# Shaping a minibinder against an Actinomycetes DUF3263 protein

The binder covered a mostly helical surface of the DUF3263 domain-containing protein from Actinomycetes, where a nonpolar patch lay among charged side chains and flanking loops. All structures and binding outcomes described here were predicted by computation, and none was measured.

Target sequence: MTSIMTTELLDFEEQWPRWSGRKDEAIRARFGVPPARYFQLLEHAIDTREALEARPILVRRLLRQRAVGGRRNAS

Starting minibinder, 86 residues: SEEEEVRELYKRILKKLEEIEKLKPEEQKKELKKIEKELREFKEKKPFSEEVKSKLEAAIDIARAARKGLLSVEELKEYFQSQIKQ

Backbone model:
């Protein structure tokens, strides 16, 4: 229901890069959603051109982390 | 009570996450998928209240987020620790 802008999600993730109880509370306060919903939105947002243009370093890092699930341990 | 059953589940999951943290990333992903399934099966075993079902759904989704690389296993442990305190 809530319309949350991609840039708002990215700005927040950059301010709060690690999950914690404080981040949990901040997500609820800032976006009015539980952390699980926040992460669903973030998962989809990092696939957009808008996200890559707004926060290229963050987005590339998150995309790399998503891809590593079957890590290629070449070196 | 429902709350106590969930807390005991989360304590068991936390212990599993301690071991999962030691694994290689690809093995961690495999084990996190099992964590997701365990949570889902637990949610479906009983007609829990809507409040408790919502809490369990959140835990499932966070475990999925960890499997997708949006949280580390260490951070997922912190999530479950915080939920046990409640």
């Amino acid at each position: 229901m809530t319309s949350i802008m991609t840039t708002e999600l990215l700005d927040f993730e950059e301010q709060w890069p690690r999950w914690s109880g404080r981040k949990d509370e901040a997500i609820r306060a800032r976006f009015g959603v539980p952390p699980a919903r926040y992460f669903q939105l973030l998962e989809h947002a990092i696939d957009t051109r808008e996200a890559l243009e707004a926060r290229p370093i963050l987005v590339r890092r998150l995309l790399r982390q998503r891809a590593v699930g079957g890590r290629r341990n070449a070196s | 009570s429902e709350e106590e059953e969930v807390r005991e589940l989360y304590k068991r999951i936390l212990k599993k996450l301690e071991e999962i943290e030691k694994l290689k990333p690809e093995e961690q992903k495999k084990e996190l998928k099992k964590i997701e399934k365990e949570l889902r099966e637990f949610k479906e075993k009983k007609p829990f209240s809507e409040e408790v079902k919502s809490k369990l759904e959140a835990a499932i989704d966070i475990a999925r987020a960890a499997r997708k690389g949006l949280l580390s296993v260490e951070e997922l442990k912190e999530y479950f620790q915080s939920q046990i305190k409640q």

At the outset, binder helix 3 and the following loop rested on the target's Pro35, Ala36, Phe39 and Glu43. Helix 4 met target Arg18 and Trp19, while helix 2 reached target Val68 and Gly69. Each variant was made from, and compared with, the current lead, meaning the best design up to that point.

## 1. E74K

E74K was predicted to diminish binding and was dropped. Binder Glu74, on helix 4, had only grazed target Arg18, and the lysine variant could not be placed reliably. A positive charge beside that arginine may have been repelled.

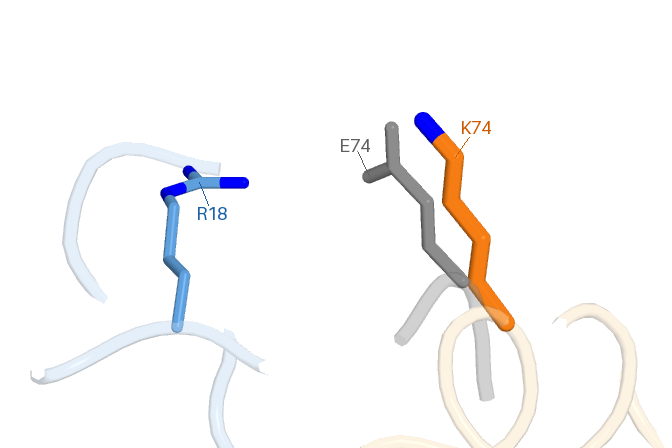
E74K beside target Arg18, with the old side chain gray, the new one orange and the target blue. Throughout, dashed lines are the polar contacts of just the one model drawn; the text follows the consensus of the predictions, so the two can differ.

## 2. E75M

With E75M, predicted binding was reduced, so the starting design stayed. On binder helix 4, Glu75 had leaned on target Arg18 and Trp19, forming a salt bridge to the former and a hydrogen bond to the latter's backbone. Methionine could supply neither polar bond, but without a dependable pose the cause remained open.

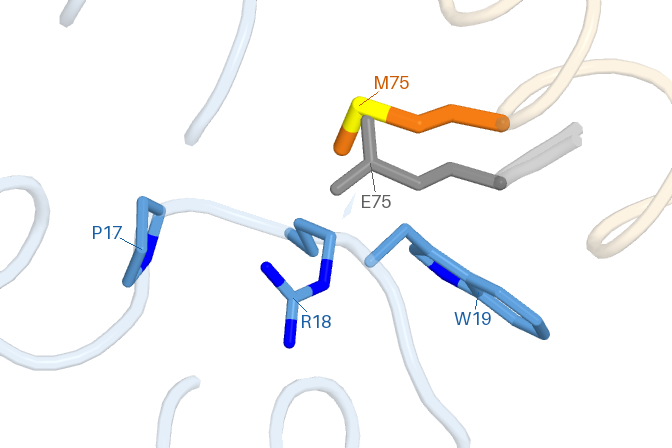
E75M with target Pro17, Arg18 and Trp19.

## 3. G69Y

The G69Y variant was less likely to bind, by the model, and was set aside. Binder Gly69, in the loop after helix 3, had brushed target Gln65. Tyrosine left the binder's placement uncertain, perhaps because this turn needed glycine's small size or backbone freedom.

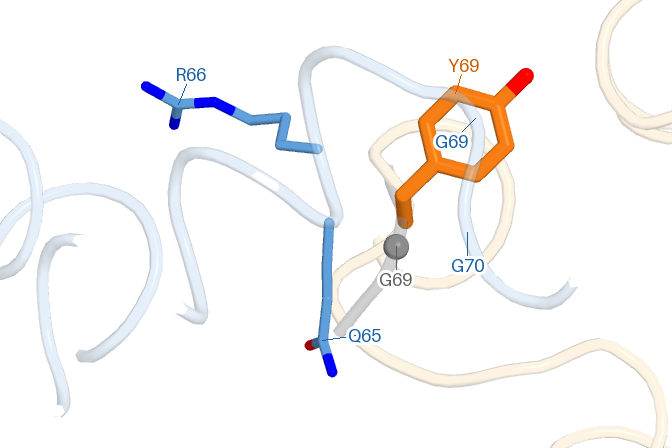
Binder G69Y with target Gln65, Arg66, Gly69 and Gly70.

## 4. A58N

A58N was predicted to boost binding, and this variant became the current lead. On binder helix 3, Ala58 had scarcely reached target Ala36, whereas the longer asparagine settled against it, plausibly filling a small gap. The gain came even though binder Glu75 lost its salt bridge to target Arg18.

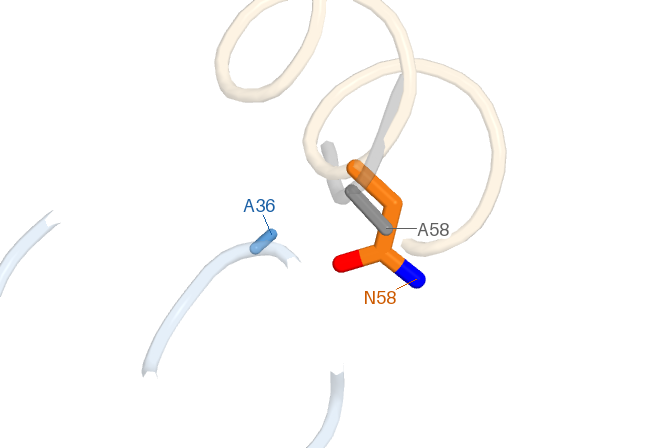
A58N beside target Ala36.

## 5. K29Y/I62L/E78Y

The modelled interface deteriorated sharply with K29Y/I62L/E78Y, which was discarded. In the current lead, binder Lys29 hydrogen-bonded to the backbone of target Gln65 and touched Val68. Binder Ile62 covered target Pro35, Ala36 and Phe39, and binder Glu78 paired with target Arg18. No trustworthy pose emerged, and this variant alone could not separate the mutations' effects.

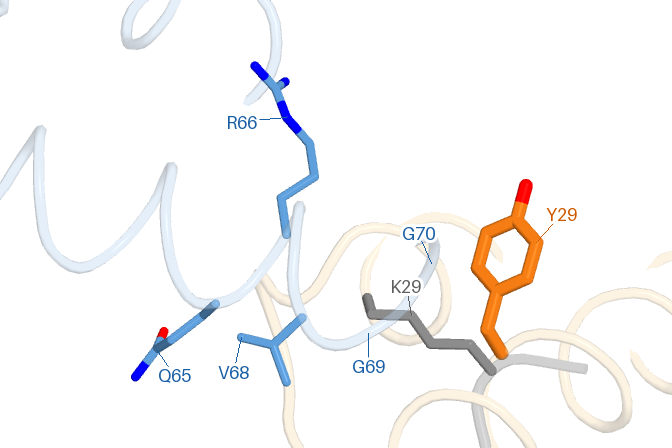
K29Y with target Gln65, Arg66, Val68, Gly69 and Gly70.

## 6. E75M

Repeated on the A58N background, E75M greatly reduced predicted binding and was again rejected. Binder Glu75 had still touched target Arg18 and bonded to the Trp19 backbone, while methionine gave no convincing arrangement. This position's salt bridge was already absent, so its loss could not explain the result.

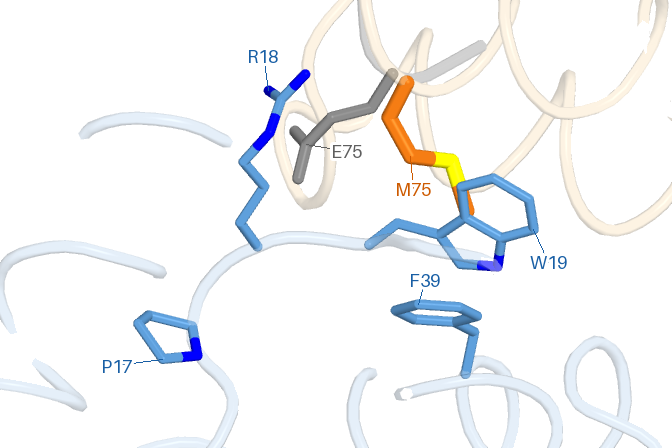
E75M laid onto the earlier design's pose, with target Pro17, Arg18, Trp19 and Phe39.

## 7. K29Y

K29Y alone made the design far less likely to bind, by the model, and the current lead stood. The complex was poorly defined, possibly because a rigid ring on helix 2 could not mimic lysine's flexible reach to the backbone of target Gln65. This mutation could have been enough to account for variant 5.

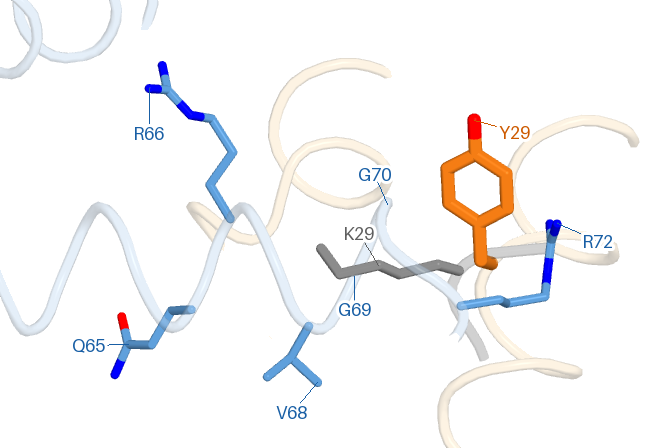
K29Y with target Gln65, Arg66, Val68 and Arg72.

## 8. E75G

Predicted binding was greatly improved by E75G, which joined A58N in the current lead. Glycine gave up the contact with target Arg18 and the backbone hydrogen bond, keeping only a faint touch on target Trp19. Binder Glu74 and Glu78 also lost salt bridges to Arg18.

These losses did not explain the gain. Since methionine had fared poorly, one inference is that a long side chain here, charged or not, hindered the binder's seating against the target loop.

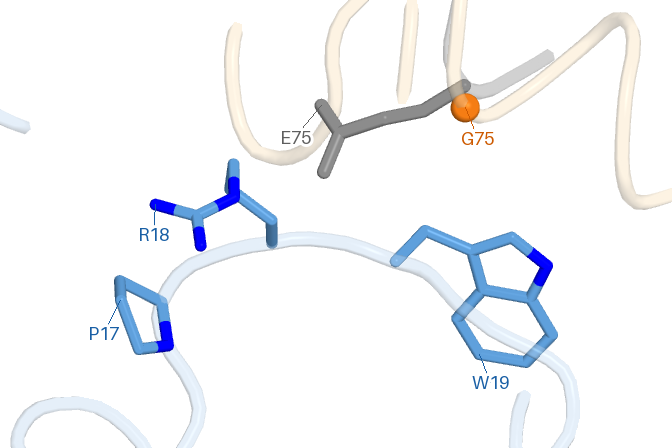
E75G with target Pro17, Arg18 and Trp19.

## 9. K29Y/K68L/E78M

K29Y/K68L/E78M was predicted to diminish binding severely and was not kept. Binder Tyr29 lay against target Gly69 and Gly70, without lysine's bond to Gln65. Binder Leu68 preserved the contacts with target Glu43 and Arg66, and binder Met78 engaged target Trp19 more fully than glutamate had. Given variant 7, K29Y was the likeliest cause, though it was not isolated on this background.

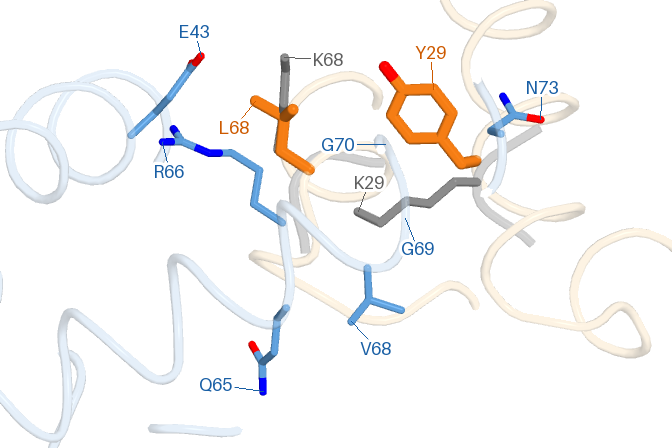
K29Y and K68L with target Glu43, Gln65, Arg66, Gly69 and Gly70.

## 10. L70Y

With L70Y the modelled interface deteriorated markedly, so leucine was retained. From the loop after helix 3, binder Leu70 had nestled against target Phe39 and Glu43. The tyrosine variant found no reliable placement, suggesting that the site could not accommodate a larger ring with a polar tip.

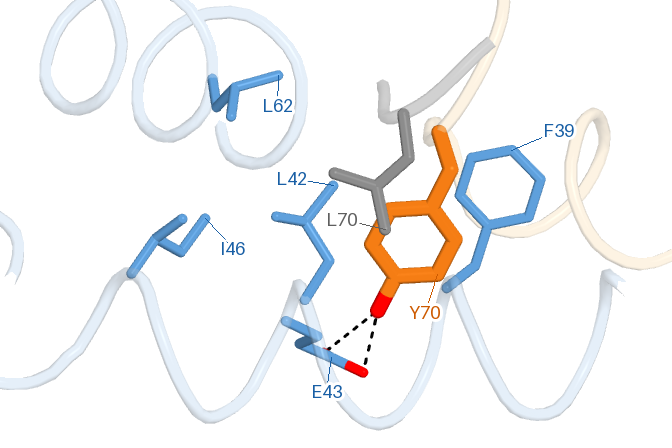
L70Y among target Phe39, Leu42, Glu43, Ile46 and Leu62.

## 11. E2S/I62L/K68S

E2S/I62L/K68S strongly reduced predicted binding and was abandoned. Binder position 2, on helix 1, made no lasting target contact in either form. Binder Leu62 kept target Phe39 but lost Pro35 and Ala36, while binder Ser68 traded packing against target Glu43 and Arg66 for a hydrogen bond to Glu43.

Elsewhere in the binder, Pro25 gained target Val68, but Lys29 lost its backbone bond and Asn58 left target Ala36. Thinner packing along helix 3 may have been responsible.

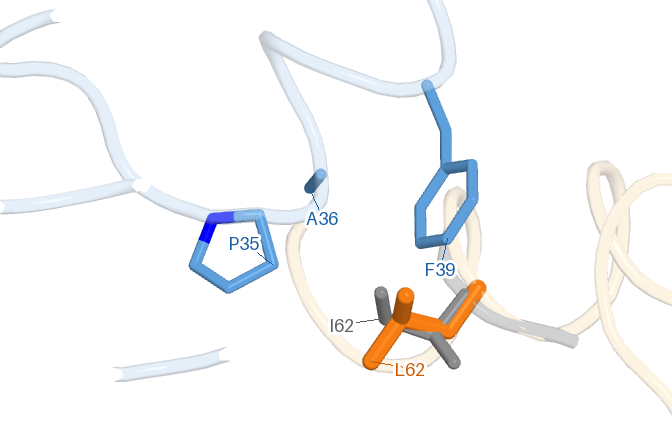
I62L with target Pro35, Ala36 and Phe39.

## 12. K53R

K53R left predicted binding essentially unchanged and was not adopted. Neither lysine nor arginine at this helix 3 position engaged the target consistently, and the charge stayed the same.

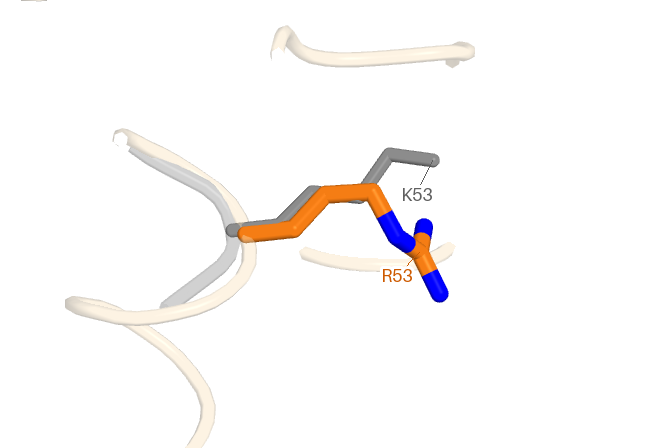
K53R, with no target residue near enough to be drawn.

## 13. L39I/I62M/K68L

The modelled interface improved with L39I/I62M/K68L, and all three mutations entered the current lead. Binder Met62 held isoleucine's contacts with target Pro35, Ala36 and Phe39 and also reached Trp19. Binder Leu68 lay against target Glu43 and Arg66 as lysine had, and binder Pro25 gained target Val68. Binder position 39, on helix 2, stayed off the interface.

Methionine's flexible, nonpolar chain seemed suited to spanning the target's aromatic rings, but no mutation could be credited individually.

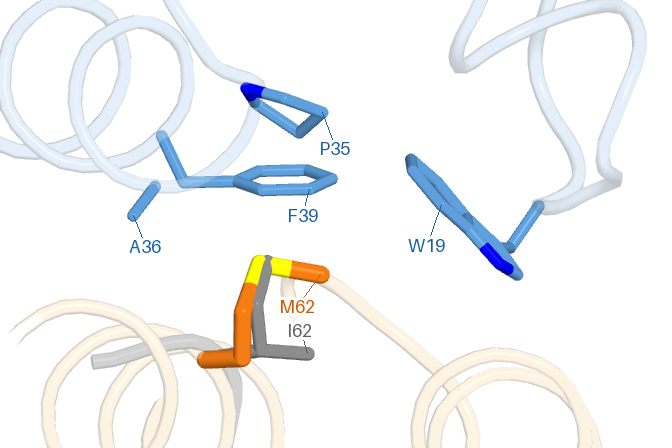
I62M with target Trp19, Pro35, Ala36 and Phe39.

## 14. E26D/E78P/Y79S

By the model, E26D/E78P/Y79S was less likely to bind, and it went no further. On helix 2, binder residue 26 exchanged contact with target Gly69 for a salt bridge to Arg72. Binder Pro78 and Glu74 now touched target Trp19, but Ser79 lacked tyrosine's contact with that ring, and binder Met62 lost it too.

Binder Asn58 also left target Ala36, and binder Asp61 lost its hydrogen bond to target Gln40. Removing aromatic packing and putting proline into helix 4 may have outweighed the new charge pair.

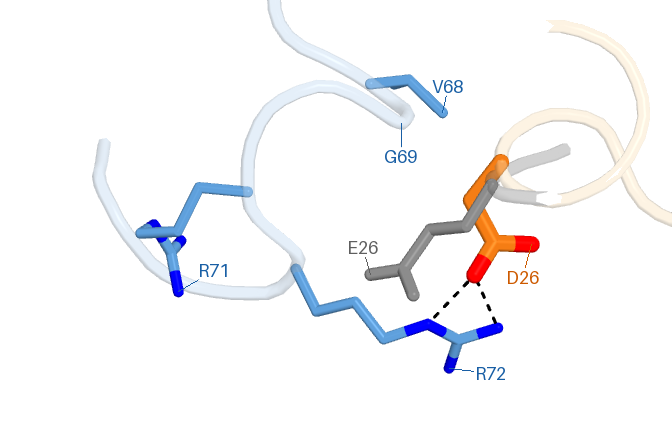
E26D with target Val68, Gly69, Arg71 and Arg72.

## 15. R64Q

Predicted binding was about the same with R64Q, so the current lead remained. Binder Arg64, on helix 3, had formed a salt bridge with target Glu43, whereas glutamine made no persistent contact. The bridge apparently contributed little, as is common when water competes for charged groups.

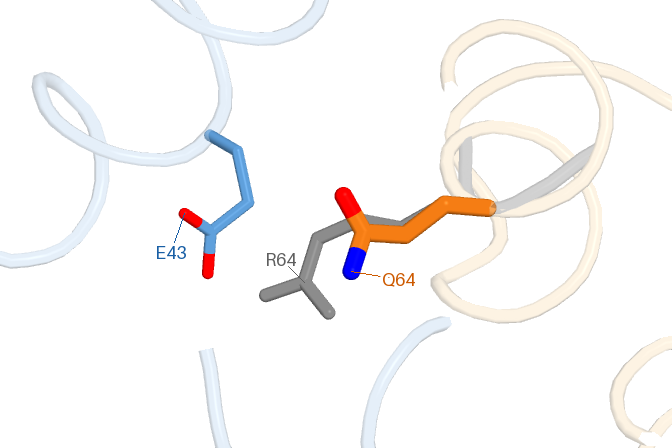
R64Q beside target Glu43.

## 16. N58F

N58F was predicted to diminish binding substantially, and asparagine stayed. Binder Phe58 kept the contact with target Ala36 and added Pro34, so contacts alone did not explain the decline. The ring may have been too bulky for a space that alanine underfilled and asparagine fitted.

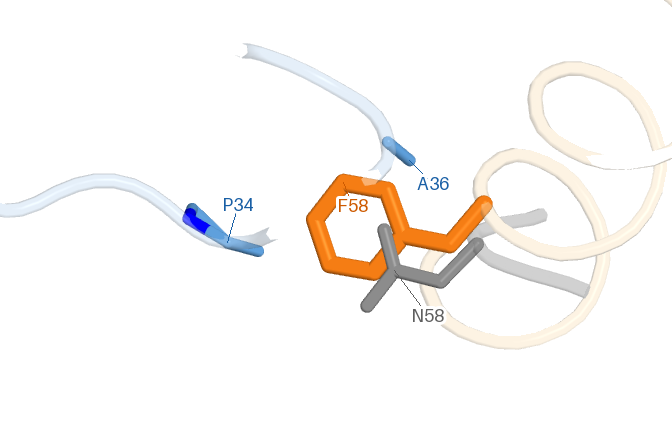
N58F with target Pro34 and Ala36.

## The resulting design

The best design overall was variant 13, carrying L39I/A58N/I62M/K68L/E75G. Its predicted binding was greatly improved over the start, and its interface was modelled with confidence.

Final sequence: SEEEEVRELYKRILKKLEEIEKLKPEEQKKELKKIEKEIREFKEKKPFSEEVKSKLENAIDMARAARLGLLSVEGLKEYFQSQIKQ

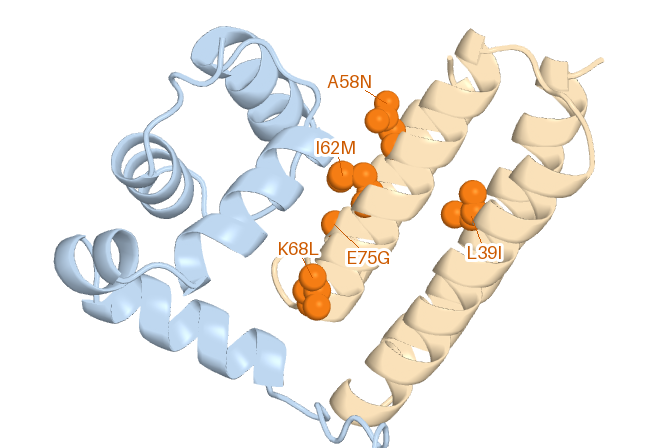
The whole final complex, with the target pale blue, the binder pale orange and side chains that differ from the start as orange spheres.

## What this target wants from a binder

The predictions favored nonpolar coverage of target Trp19, Pro35, Ala36 and Phe39, supplied by binder Met62, Ala65, Leu70, Leu71 and the aromatic Tyr79. Around that core, they favored a modest side chain at binder position 58, glycine at 69 and 75, and a flexible Lys29 reaching the backbone of target Gln65. Leucine was accommodated at binder position 68, and binder Asp61 provided a hydrogen bond to target Gln40.

The predictions argued against aromatic replacements at binder positions 29, 58, 69 and 70, methionine at 75 and lysine at 74. I62L, K68S, E78P and Y79S were suspect, but were tried only in combinations. Salt bridges to target Arg18 and Glu43 appeared dispensable, so the modelled preference was for side chains sized to fit the surface over additional charge pairs.